Substitutions in an antibody Fv against a phage head-tail joining protein

The target is a phage head-tail joining protein from Oscillospiraceae, or possibly one domain of it: MSIMSNMQRVSLLRNVPIRSPTTGAVEQHLQSVGSIDMAIYQDDTLRISQTVQGDVTSHIGISAETAAKTDDVIVCADNRQYKVCTMPVGGRYKMVRLKELTGSDG

The starting Fv, with its heavy chain (HC) and light chain (LC) each numbered sequentially, is: VH: EVQLVESGGGLVQPGGSLRLSCAASGFSISSSLIHWVRQAPGKGLEWVGWILPGIDLTDYADSVKGRFTISADTSKNTAYLQMNSLRAEDTAVYYCARGFNALAYWGQGTLVTVSS VL: DIQMTQSPSSLSASVGDRVTITCRASQDVRSYLAWYQQKPGKAPKLLIYSASSLQSGVPSRFSGSGSGTDFTLTISSLQPEDFATYYCQQSYSYRYTFGQGTKVEIK

Here is the predicted structure of the unmutated complex.
């Protein structure tokens, strides 16, 4: 059964508060919080323009694992990155909406 | 050119079964959700369910759960709606549609009439 | 499931009128709201996705607004080809529920 062609191991990055050793200030830093298997699908049926507000998302993530949270950054092996825009929804497999982060290098 | 073509509609008695087909062209059905949406005569649109073919994941409206089954044959680029235990209220035009965030592509529809 | 309620159920208007149709969700759907136009005997046609994004090929007189639970479709200057039934639909829950429709008729 060749049903999981888009399934890949991805890293999850999350902003966590970290006290700066030099300033003592609490800063938000992206930290690895784990890895999950996720299939990533591009929604190429809609035309996304830069004048469109907010929650317009270009991709959908499908995973049986529920570790992803809103605002996490998904990092693929090819260094493509996606921001998780919604909480996972669904039964056995969860669906999350993703926004591709362009210009980001991993 | 993206196309969806439904077939298999017809007249069926209450309690009967019918299988609808949605033949897709211009894209792989494994790339997106394939939906069934129905419209009873003179009524509004009702979402029936979807399938994500690659992983055979489905979901259904409560009104059809347990009676209808959505499946796909990726080698034929075709989705199917198996309708069992049909009732008069299942009489409708059945559309297949494609999309994740919105239903951007629709077929022409196929009429199912459930009547004695 | 998330219930979608449209207002009005029908309206009569003249060519050139500004038409406003509203859609209310029973719970927060963020901006995952689409609008469709359907003419008799035809499949629905996507007009607006993500609450306010205009689908390719749709005239600019159509616009959508709102987020959360309250959404509006506006036709700024009604044309003869705009007499149709309009539906809203949420996709937030992946259980793609539609509003009951709004029929726009010629006055």
């Amino acid at each position: 059964m060749s049903i999981m062609s888009n399934m890949q191991r991805v890293s999850l990055l999350r902003n966590v508060p970290i006290r700066s050793p030099t300033t003592g200030a609490v800063e938000q830093h992206l930290q690895s919080v784990g890895s999950i298997d996720m299939a990533i699908y591009q929604d190429d049926t809609l035309r996304i323009s830069q004048t469109v507000q907010g929650d317009v998302t270009s991709h959908i993530g499908i995973s049986a694992e529920t570790a992803a949270k809103t605002d996490d950054v998904i990092v693929c092996a090819d260094n493509r990155q996606y921001k998780v825009c919604t909480m996972p929804v669904g039964g056995r497999y969860k669906m999350v909406r993703l926004k591709e982060l362009t210009g980001s290098d991993g | 050119e993206v196309q969806l073509v439904e077939s298999g509609g017809g007249l069926v008695q209450p309690g009967g079964s019918l299988r609808l087909s949605c033949a897709a062209s211009g894209f792989s059905i494994s790339s997106s959700l394939i939906h069934w949406v129905r419209q009873a005569p003179g009524k509004g649109l009702e979402w029936v369910g979807w399938i994500l073919p690659g992983i055979d994941l489905t979901d259904y409206a409560d009104s059809v759960k347990g009676r209808f089954t959505i499946s796909a044959d990726t080698s034929k680029n075709t989705a199917y709606l198996q309708m069992n235990s049909l009732r008069a209220e299942d009489t409708a035009v059945y559309y297949c549609a494609r999309g994740f965030n919105a239903l951007a592509y629709w077929g022409q529809g196929t009429l199912v009439t459930v009547s004695s | 499931d998330i219930q979608m309620t449209q207002s009005p159920s029908s309206l009569s208007a003249s060519v050139g009128d500004r038409v406003t149709i509203t859609c209310r969700a029973s719970q927060d759907v963020r901006s995952y709201l689409a609008w469709y136009q359907q003419k008799p005997g035809k499949a629905p046609k996507l007009l607006i996705y993500s609450a306010s994004s205009l689908q390719s090929g749709v005239p600019s007189r159509f616009s959508g607004s709102g987020s959360g639970t309250d959404f509006t479709l506006t036709i700024s200057s009604l044309q003869p080809e705009d007499f149709a039934t309009y539906y809203c639909q949420q996709s937030y829950s992946y259980r793609y529920t539609f509003g009951q429709g709004t029929k726009v008729e010629i006055k």

Every structure and every effect on binding described here is a computed prediction, not a measurement.

Round 1. HC Arg98 to Asn, in CDR-H3, underperforms the starting design in silico. The arginine forms a salt bridge with target Asp44 and packs against target Thr45, whereas the shorter, neutral asparagine only grazes Thr45. HC Asn101 also loses its backbone hydrogen bond to target Asp43. This acidic loop probably needs a long, positively charged partner, and Arg98 stays.

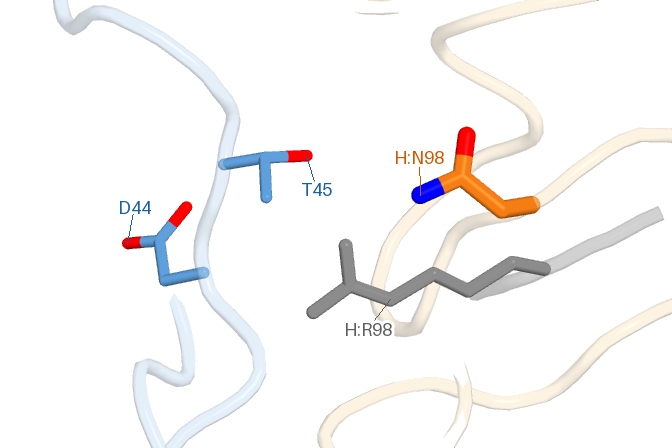
HC Arg98 to Asn beside target Asp44 and Thr45, with the old side chain in gray, the new one in orange and target residues in blue. In every panel, a dashed line is a polar contact in that particular model; the text follows the consensus of the predictions, so the two can differ.

Round 2. LC Ser91 to Glu, in CDR-L3, is predicted to bind more weakly than the starting design. Serine hydrogen-bonds to target Arg97 through both backbone and side chain. Glutamate might seem a natural partner for arginine, but it forms no salt bridge and keeps only the backbone bond, while neighboring LC Tyr92 loses its own bond to Arg97. The longer side chain may not fit this position.

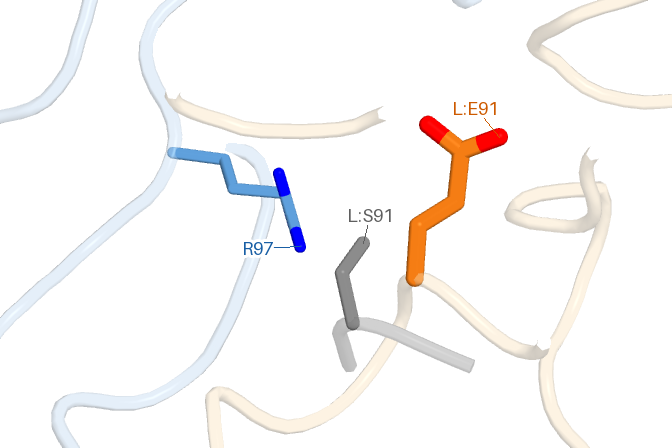
LC Ser91 to Glu, shown with target Arg97.

Round 3. With HC Ser31 to Asp, in CDR-H1, predicted binding is reduced. Serine merely brushes target Tyr41 and Gln42, and aspartate brushes Tyr41 alone. Elsewhere, HC Arg98 and HC Tyr105 stop packing on target Thr45. An added negative charge may be unwelcome on an Fv facing target Asp43 and Asp44, but the residue's own contacts do not explain the result.

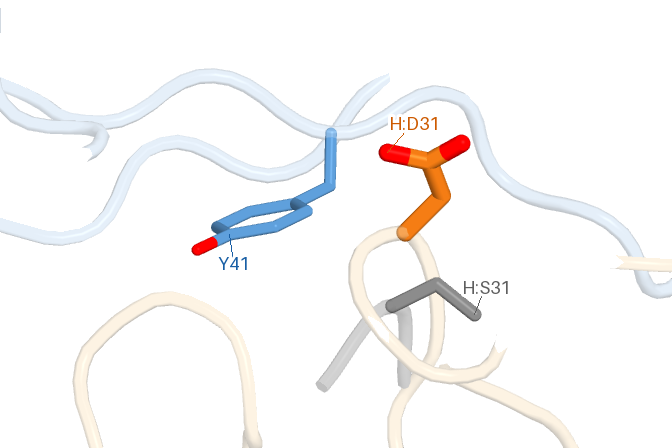
HC Ser31 to Asp, shown with target Tyr41.

Round 4. LC Arg30 to His, in CDR-L1, leaves predicted binding essentially unchanged. Arginine packs against target Asp55, forms a salt bridge with it and hydrogen-bonds to the backbone of target Cys85. Histidine makes no lasting contact, and LC Tyr32 also lets go of Asp55, although LC Tyr92 gains packing on target Thr86. This salt bridge appears to contribute little. Without a gain, the substitution is not kept.

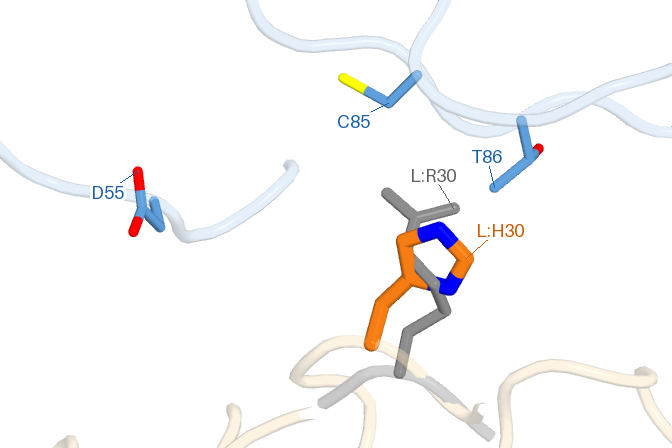
LC Arg30 to His, shown with target Asp55, Cys85 and Thr86.

Round 5. HC Leu52 to Ala, in CDR-H2, performs about as well as the starting design in silico. Leucine packs on target Tyr41 and Ile62, while alanine retains only Tyr41. The Fv shifts on the target, bringing HC Leu33 against Tyr41 and letting the backbones of HC Ser30 and Ser31 bond to target Asn6 and Gln42, respectively. These contacts may offset the lost bulk. The starting design remains the best design so far.

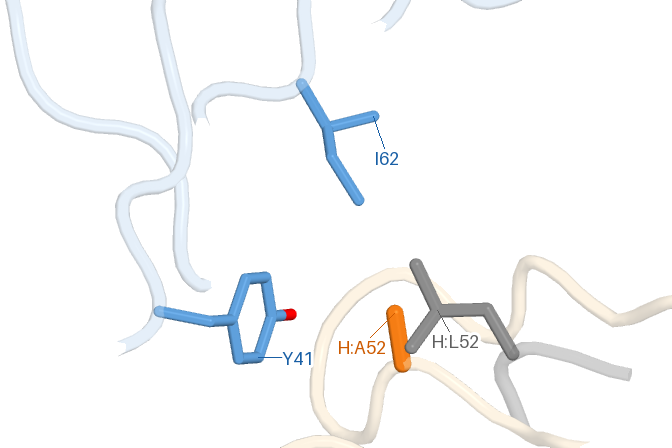
HC Leu52 to Ala, shown with target Tyr41 and Ile62.

Round 6. HC Trp50 to Leu, in CDR-H2, is expected to reduce affinity. The tryptophan ring packs on target Met95, but leucine finds no consistent partner on the target. LC Tyr92 and Tyr94 also lose contacts with target Arg97. Being hydrophobic seems insufficient here, and a large ring is probably needed to reach the methionine.

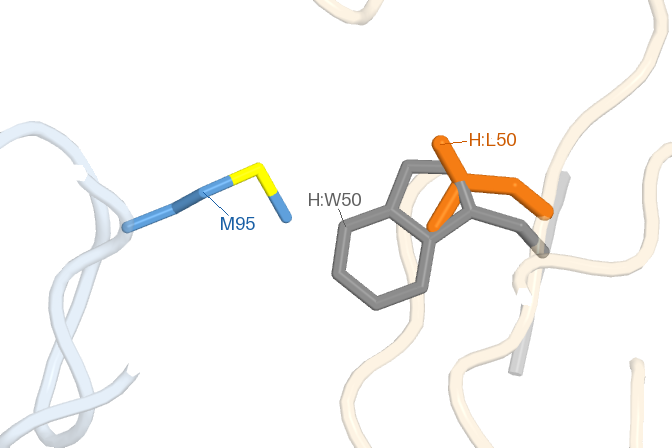
HC Trp50 to Leu, shown with target Met95.

Round 7. LC Tyr94 to Phe, in CDR-L3, outperforms the starting design in silico. Phenylalanine keeps the tyrosine's packing on target Val89, Met95 and Arg97 and adds target Ile60. Elsewhere, LC Ser31 gains contacts with target Asp55, while LC Tyr92 loses its bond to Arg97. Removing the hydroxyl plausibly lets the ring settle into a largely nonpolar patch. This variant becomes the best design so far, and Phe94 is carried forward.

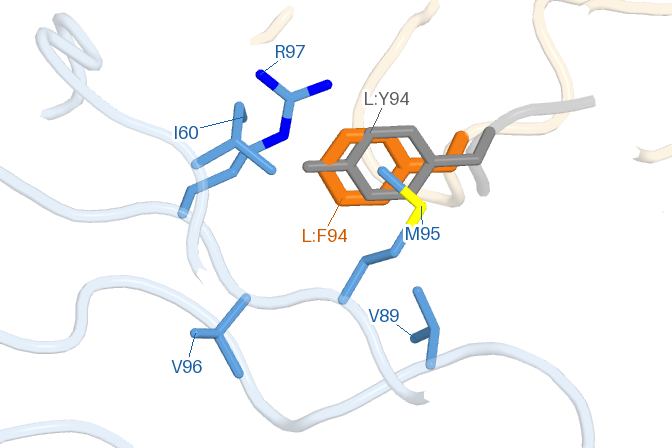
LC Tyr94 to Phe, shown with target Ile60, Val89, Met95, Val96 and Arg97.

Round 8. LC Ser50 to Asp, in CDR-L2, is computed to be unfavorable relative to the Phe94 design. Serine lies in light contact with target Asp55 and Val56, and aspartate only skims Val56. LC Arg30 and Ser31 each lose a contact with Asp55, and HC Asn101 loses a hydrogen bond to target Asp43. Repulsion between the new carboxylate and Asp55 is a plausible cause.

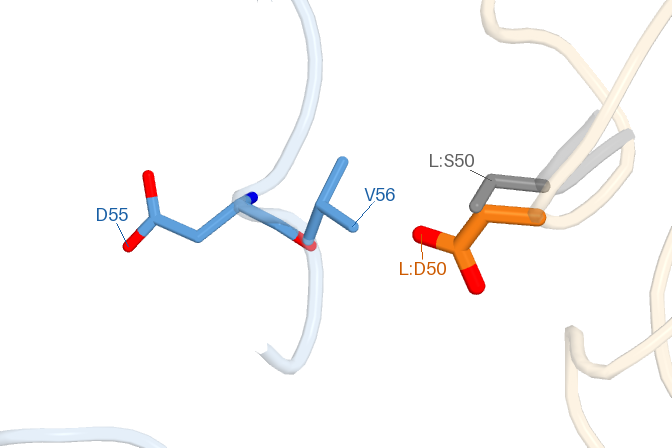
LC Ser50 to Asp, shown with target Asp55 and Val56.

Round 9. LC Phe94 to Glu is predicted to bind much more weakly than the best design so far. Of the ring's four target partners, Ile60, Val89, Met95 and Arg97, glutamate keeps only Val89. The Fv moves, HC Asn101 loses its hydrogen bonds to target Asp43, and HC Leu52 leaves target Tyr41. The order of Phe, then Tyr, then Glu suggests that this patch favors a nonpolar ring and strongly resists a negative charge. Phe94 stays.

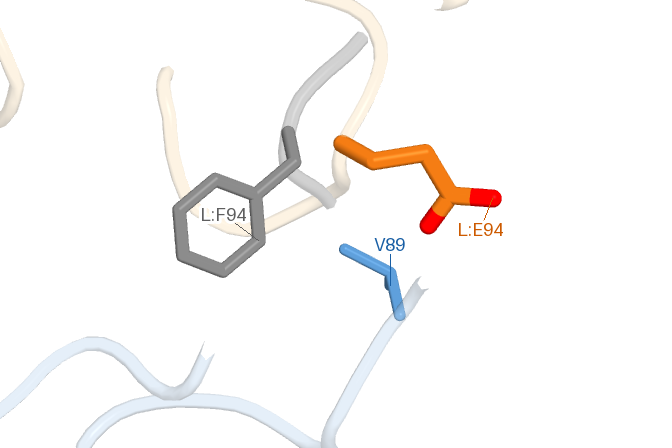
LC Phe94 to Glu beside target Val89, with the previous binder superimposed on the new pose.

Round 10. LC Tyr32 to Gln, in CDR-L1, makes no clear difference to predicted binding. Tyrosine hydrogen-bonds to the backbone of target Asp55 and packs on target Asp55, Thr86 and Arg97, while glutamine keeps just the Arg97 packing. New hydrogen bonds to Arg97 from LC Tyr96 and the HC Phe100 backbone may compensate. The position seems tolerant, but Tyr32 is retained.

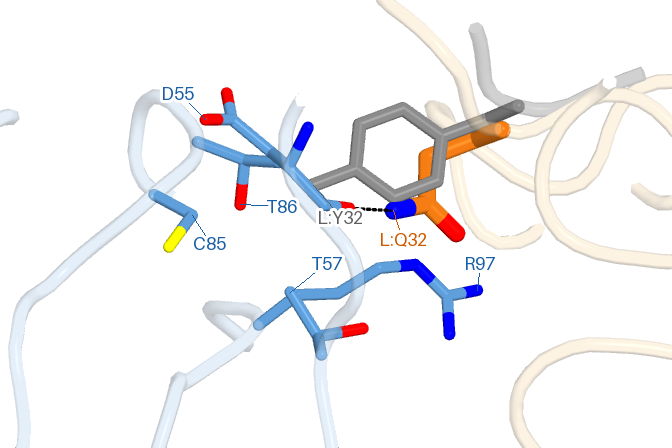
LC Tyr32 to Gln, shown with target Asp55, Thr57, Cys85, Thr86 and Arg97.

Round 11. For HC Asn101 to Gly, in CDR-H3, predicted binding is reduced. Asparagine sits at the center of a hydrogen-bond network linking target Asp43, Thr57 and Arg97. Glycine makes none of these bonds and only grazes Asp43 and Arg97. HC Phe100 picks up contacts with target Gln42 and Arg97, but they apparently cannot replace a compact amide that both donates and accepts hydrogen bonds.

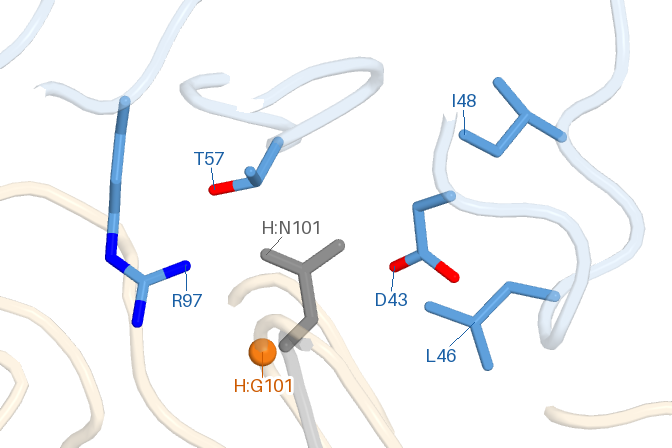
HC Asn101 to Gly, shown with target Asp43, Leu46, Ile48, Thr57 and Arg97.

Round 12. HC Asn101 to Tyr underperforms the best design so far by a wide margin in silico. Tyrosine preserves the backbone bond to target Asp43 and packs on target Leu46, Val56 and Thr57, but the side-chain hydrogen bonds disappear. LC Arg30 also loses its salt bridge to target Asp55. Since glycine and tyrosine both break the network, those bonds probably matter, and the bulky ring may add crowding.

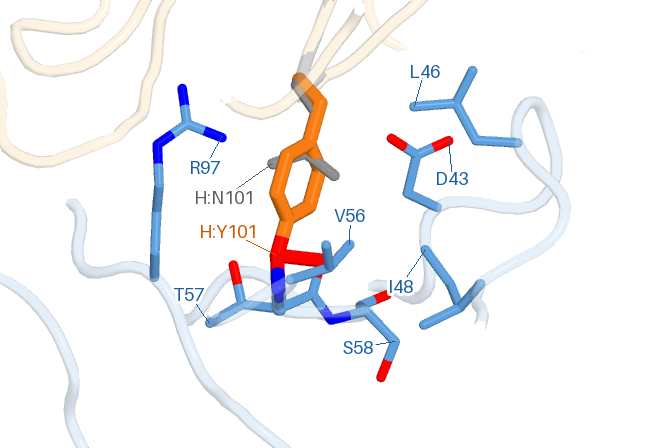
HC Asn101 to Tyr, shown with target Asp43, Leu46, Ile48, Val56, Thr57, Ser58 and Arg97.

Round 13. LC Arg30 to His, now on the Phe94 background, is computed to be roughly neutral. Arginine's salt bridge to target Asp55 and its bond to the target Cys85 backbone give way to a glancing contact with Asp55, and LC Ser31 loses its hold on that residue too. The agreement with round 4 suggests that these contacts are dispensable. The best design so far keeps Arg30.

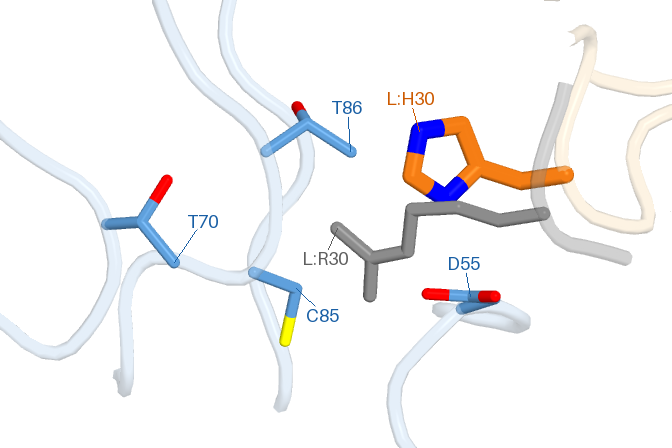
LC Arg30 to His, shown with target Asp55, Thr70, Cys85 and Thr86.

Round 14. HC Leu52 to Asn is expected to reduce affinity. Asparagine trades packing on target Tyr41 and Ile62 for a hydrogen bond to Tyr41. The Fv shifts, and CDR-H3 loses contacts with target Asp43, Thr45 and Thr57. Alanine is tolerated here in round 5 despite also moving the Fv, so nonpolar character may matter more than size.

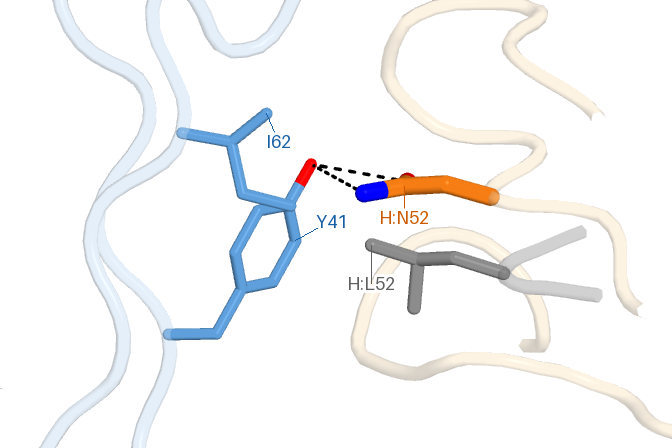
HC Leu52 to Asn, shown with target Tyr41 and Ile62.

Round 15. HC Phe100 to Thr, in CDR-H3, is predicted to bind more weakly. Phenylalanine packs on target Tyr41, Asp43 and Ile60. Threonine loses Tyr41 but adds a hydrogen bond to Asp43 and a backbone bond to target Arg97. Meanwhile, neighboring HC Asn101 loses its bonds to both of those residues. The new bonds seem to displace existing ones, leaving nothing to make up for the missing ring.

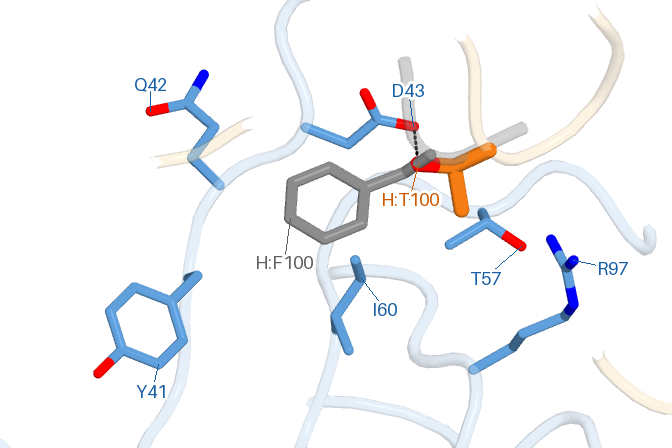
HC Phe100 to Thr, shown with target Tyr41, Gln42, Asp43, Thr57, Ile60 and Arg97.

Round 16. HC Trp50 to Asn is computed to be strongly unfavorable. Like leucine in round 6, asparagine fails to keep the tryptophan's contact with target Met95. HC Leu57 now packs on that methionine, but HC Leu52 leaves target Tyr41 and HC Ile55 leaves target Ile62. Both replacements point to a need for the large ring, and the polar one probably suits these hydrophobic surroundings even less.

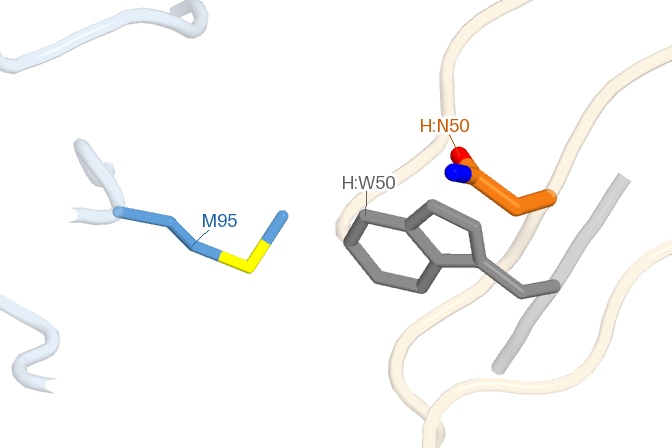
HC Trp50 to Asn, shown with target Met95.

Round 17. With HC Gly54 to Ser, in CDR-H2, predicted binding is about the same. Glycine only brushes target Ser2, Ile3 and Tyr41, whereas serine hydrogen-bonds to Tyr41. HC Ser31 also gains packing on Tyr41, while LC Arg30 and Ser31 lose contacts with target Asp55. The new bond may do little more than replace one to water, and the substitution is not adopted.

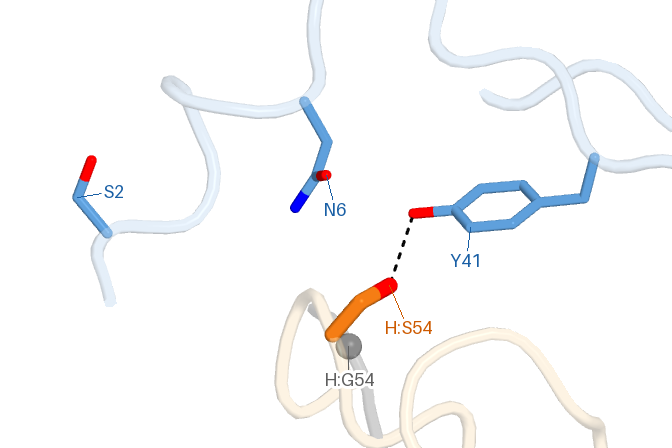
HC Gly54 to Ser, shown with target Ser2, Asn6 and Tyr41.

Round 18. HC Ile55 to Leu, in CDR-H2, is expected to enhance affinity over the Phe94 design. Isoleucine packs on target Ile3 and Ile62. Leucine gives up Ile3, keeps Ile62 and gains target Ala39 and Tyr41, while LC Tyr49 adds packing on target Arg47. The two side chains are the same size, so leucine's branching farther from the backbone probably fits the target's strand surface better. Leu55 is kept.

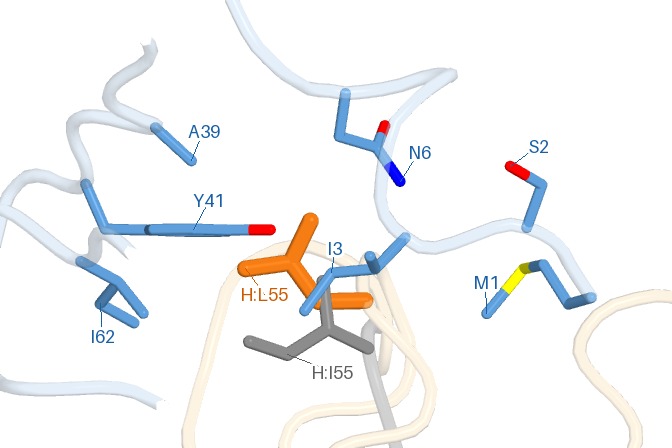
HC Ile55 to Leu, shown with target Met1, Ser2, Ile3, Asn6, Ala39, Tyr41 and Ile62.

The best design overall combines LC Tyr94 to Phe with HC Ile55 to Leu. It outperforms the starting design in silico, with moderate confidence in its predicted interface. Its sequence is: VH: EVQLVESGGGLVQPGGSLRLSCAASGFSISSSLIHWVRQAPGKGLEWVGWILPGLDLTDYADSVKGRFTISADTSKNTAYLQMNSLRAEDTAVYYCARGFNALAYWGQGTLVTVSS VL: DIQMTQSPSSLSASVGDRVTITCRASQDVRSYLAWYQQKPGKAPKLLIYSASSLQSGVPSRFSGSGSGTDFTLTISSLQPEDFATYYCQQSYSFRYTFGQGTKVEIK

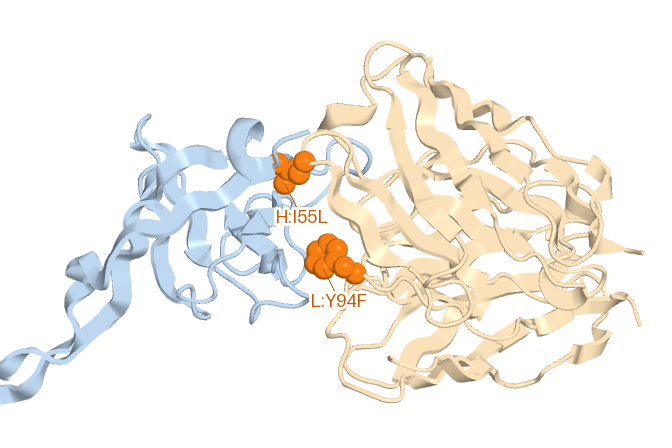
The final complex, with the target in pale blue, the Fv in pale orange and the side chains that differ from the start as orange spheres.

Against this target, the predictions favor well-fitted nonpolar side chains around a preserved polar center. The surface formed by target Ile60, Val89 and Met95 is best met by Phe at LC 94 and Trp at HC 50, with Phe at HC 100 spanning target Ile60 and Tyr41. Target Ala39, Tyr41 and Ile62 favor Leu at HC 55 and a nonpolar residue at HC 52. In the polar center, the predictions favor Asn at HC 101 to link target Asp43, Thr57 and Arg97, Arg at HC 98 to pair with target Asp44, and the small Ser at LC 91 beside target Arg97.

LC 30, LC 32 and HC 54 tolerate the substitutions tried, without a predicted gain. The changes to avoid are shrinking the aromatic residues at HC 50 and HC 100, trading nonpolar packing for a hydrogen bond, and removing or enlarging the side chain at HC 101. Added negative charge is computed to be unfavorable at all four positions tried (HC 31, LC 50, LC 91 and LC 94), even next to target Arg97.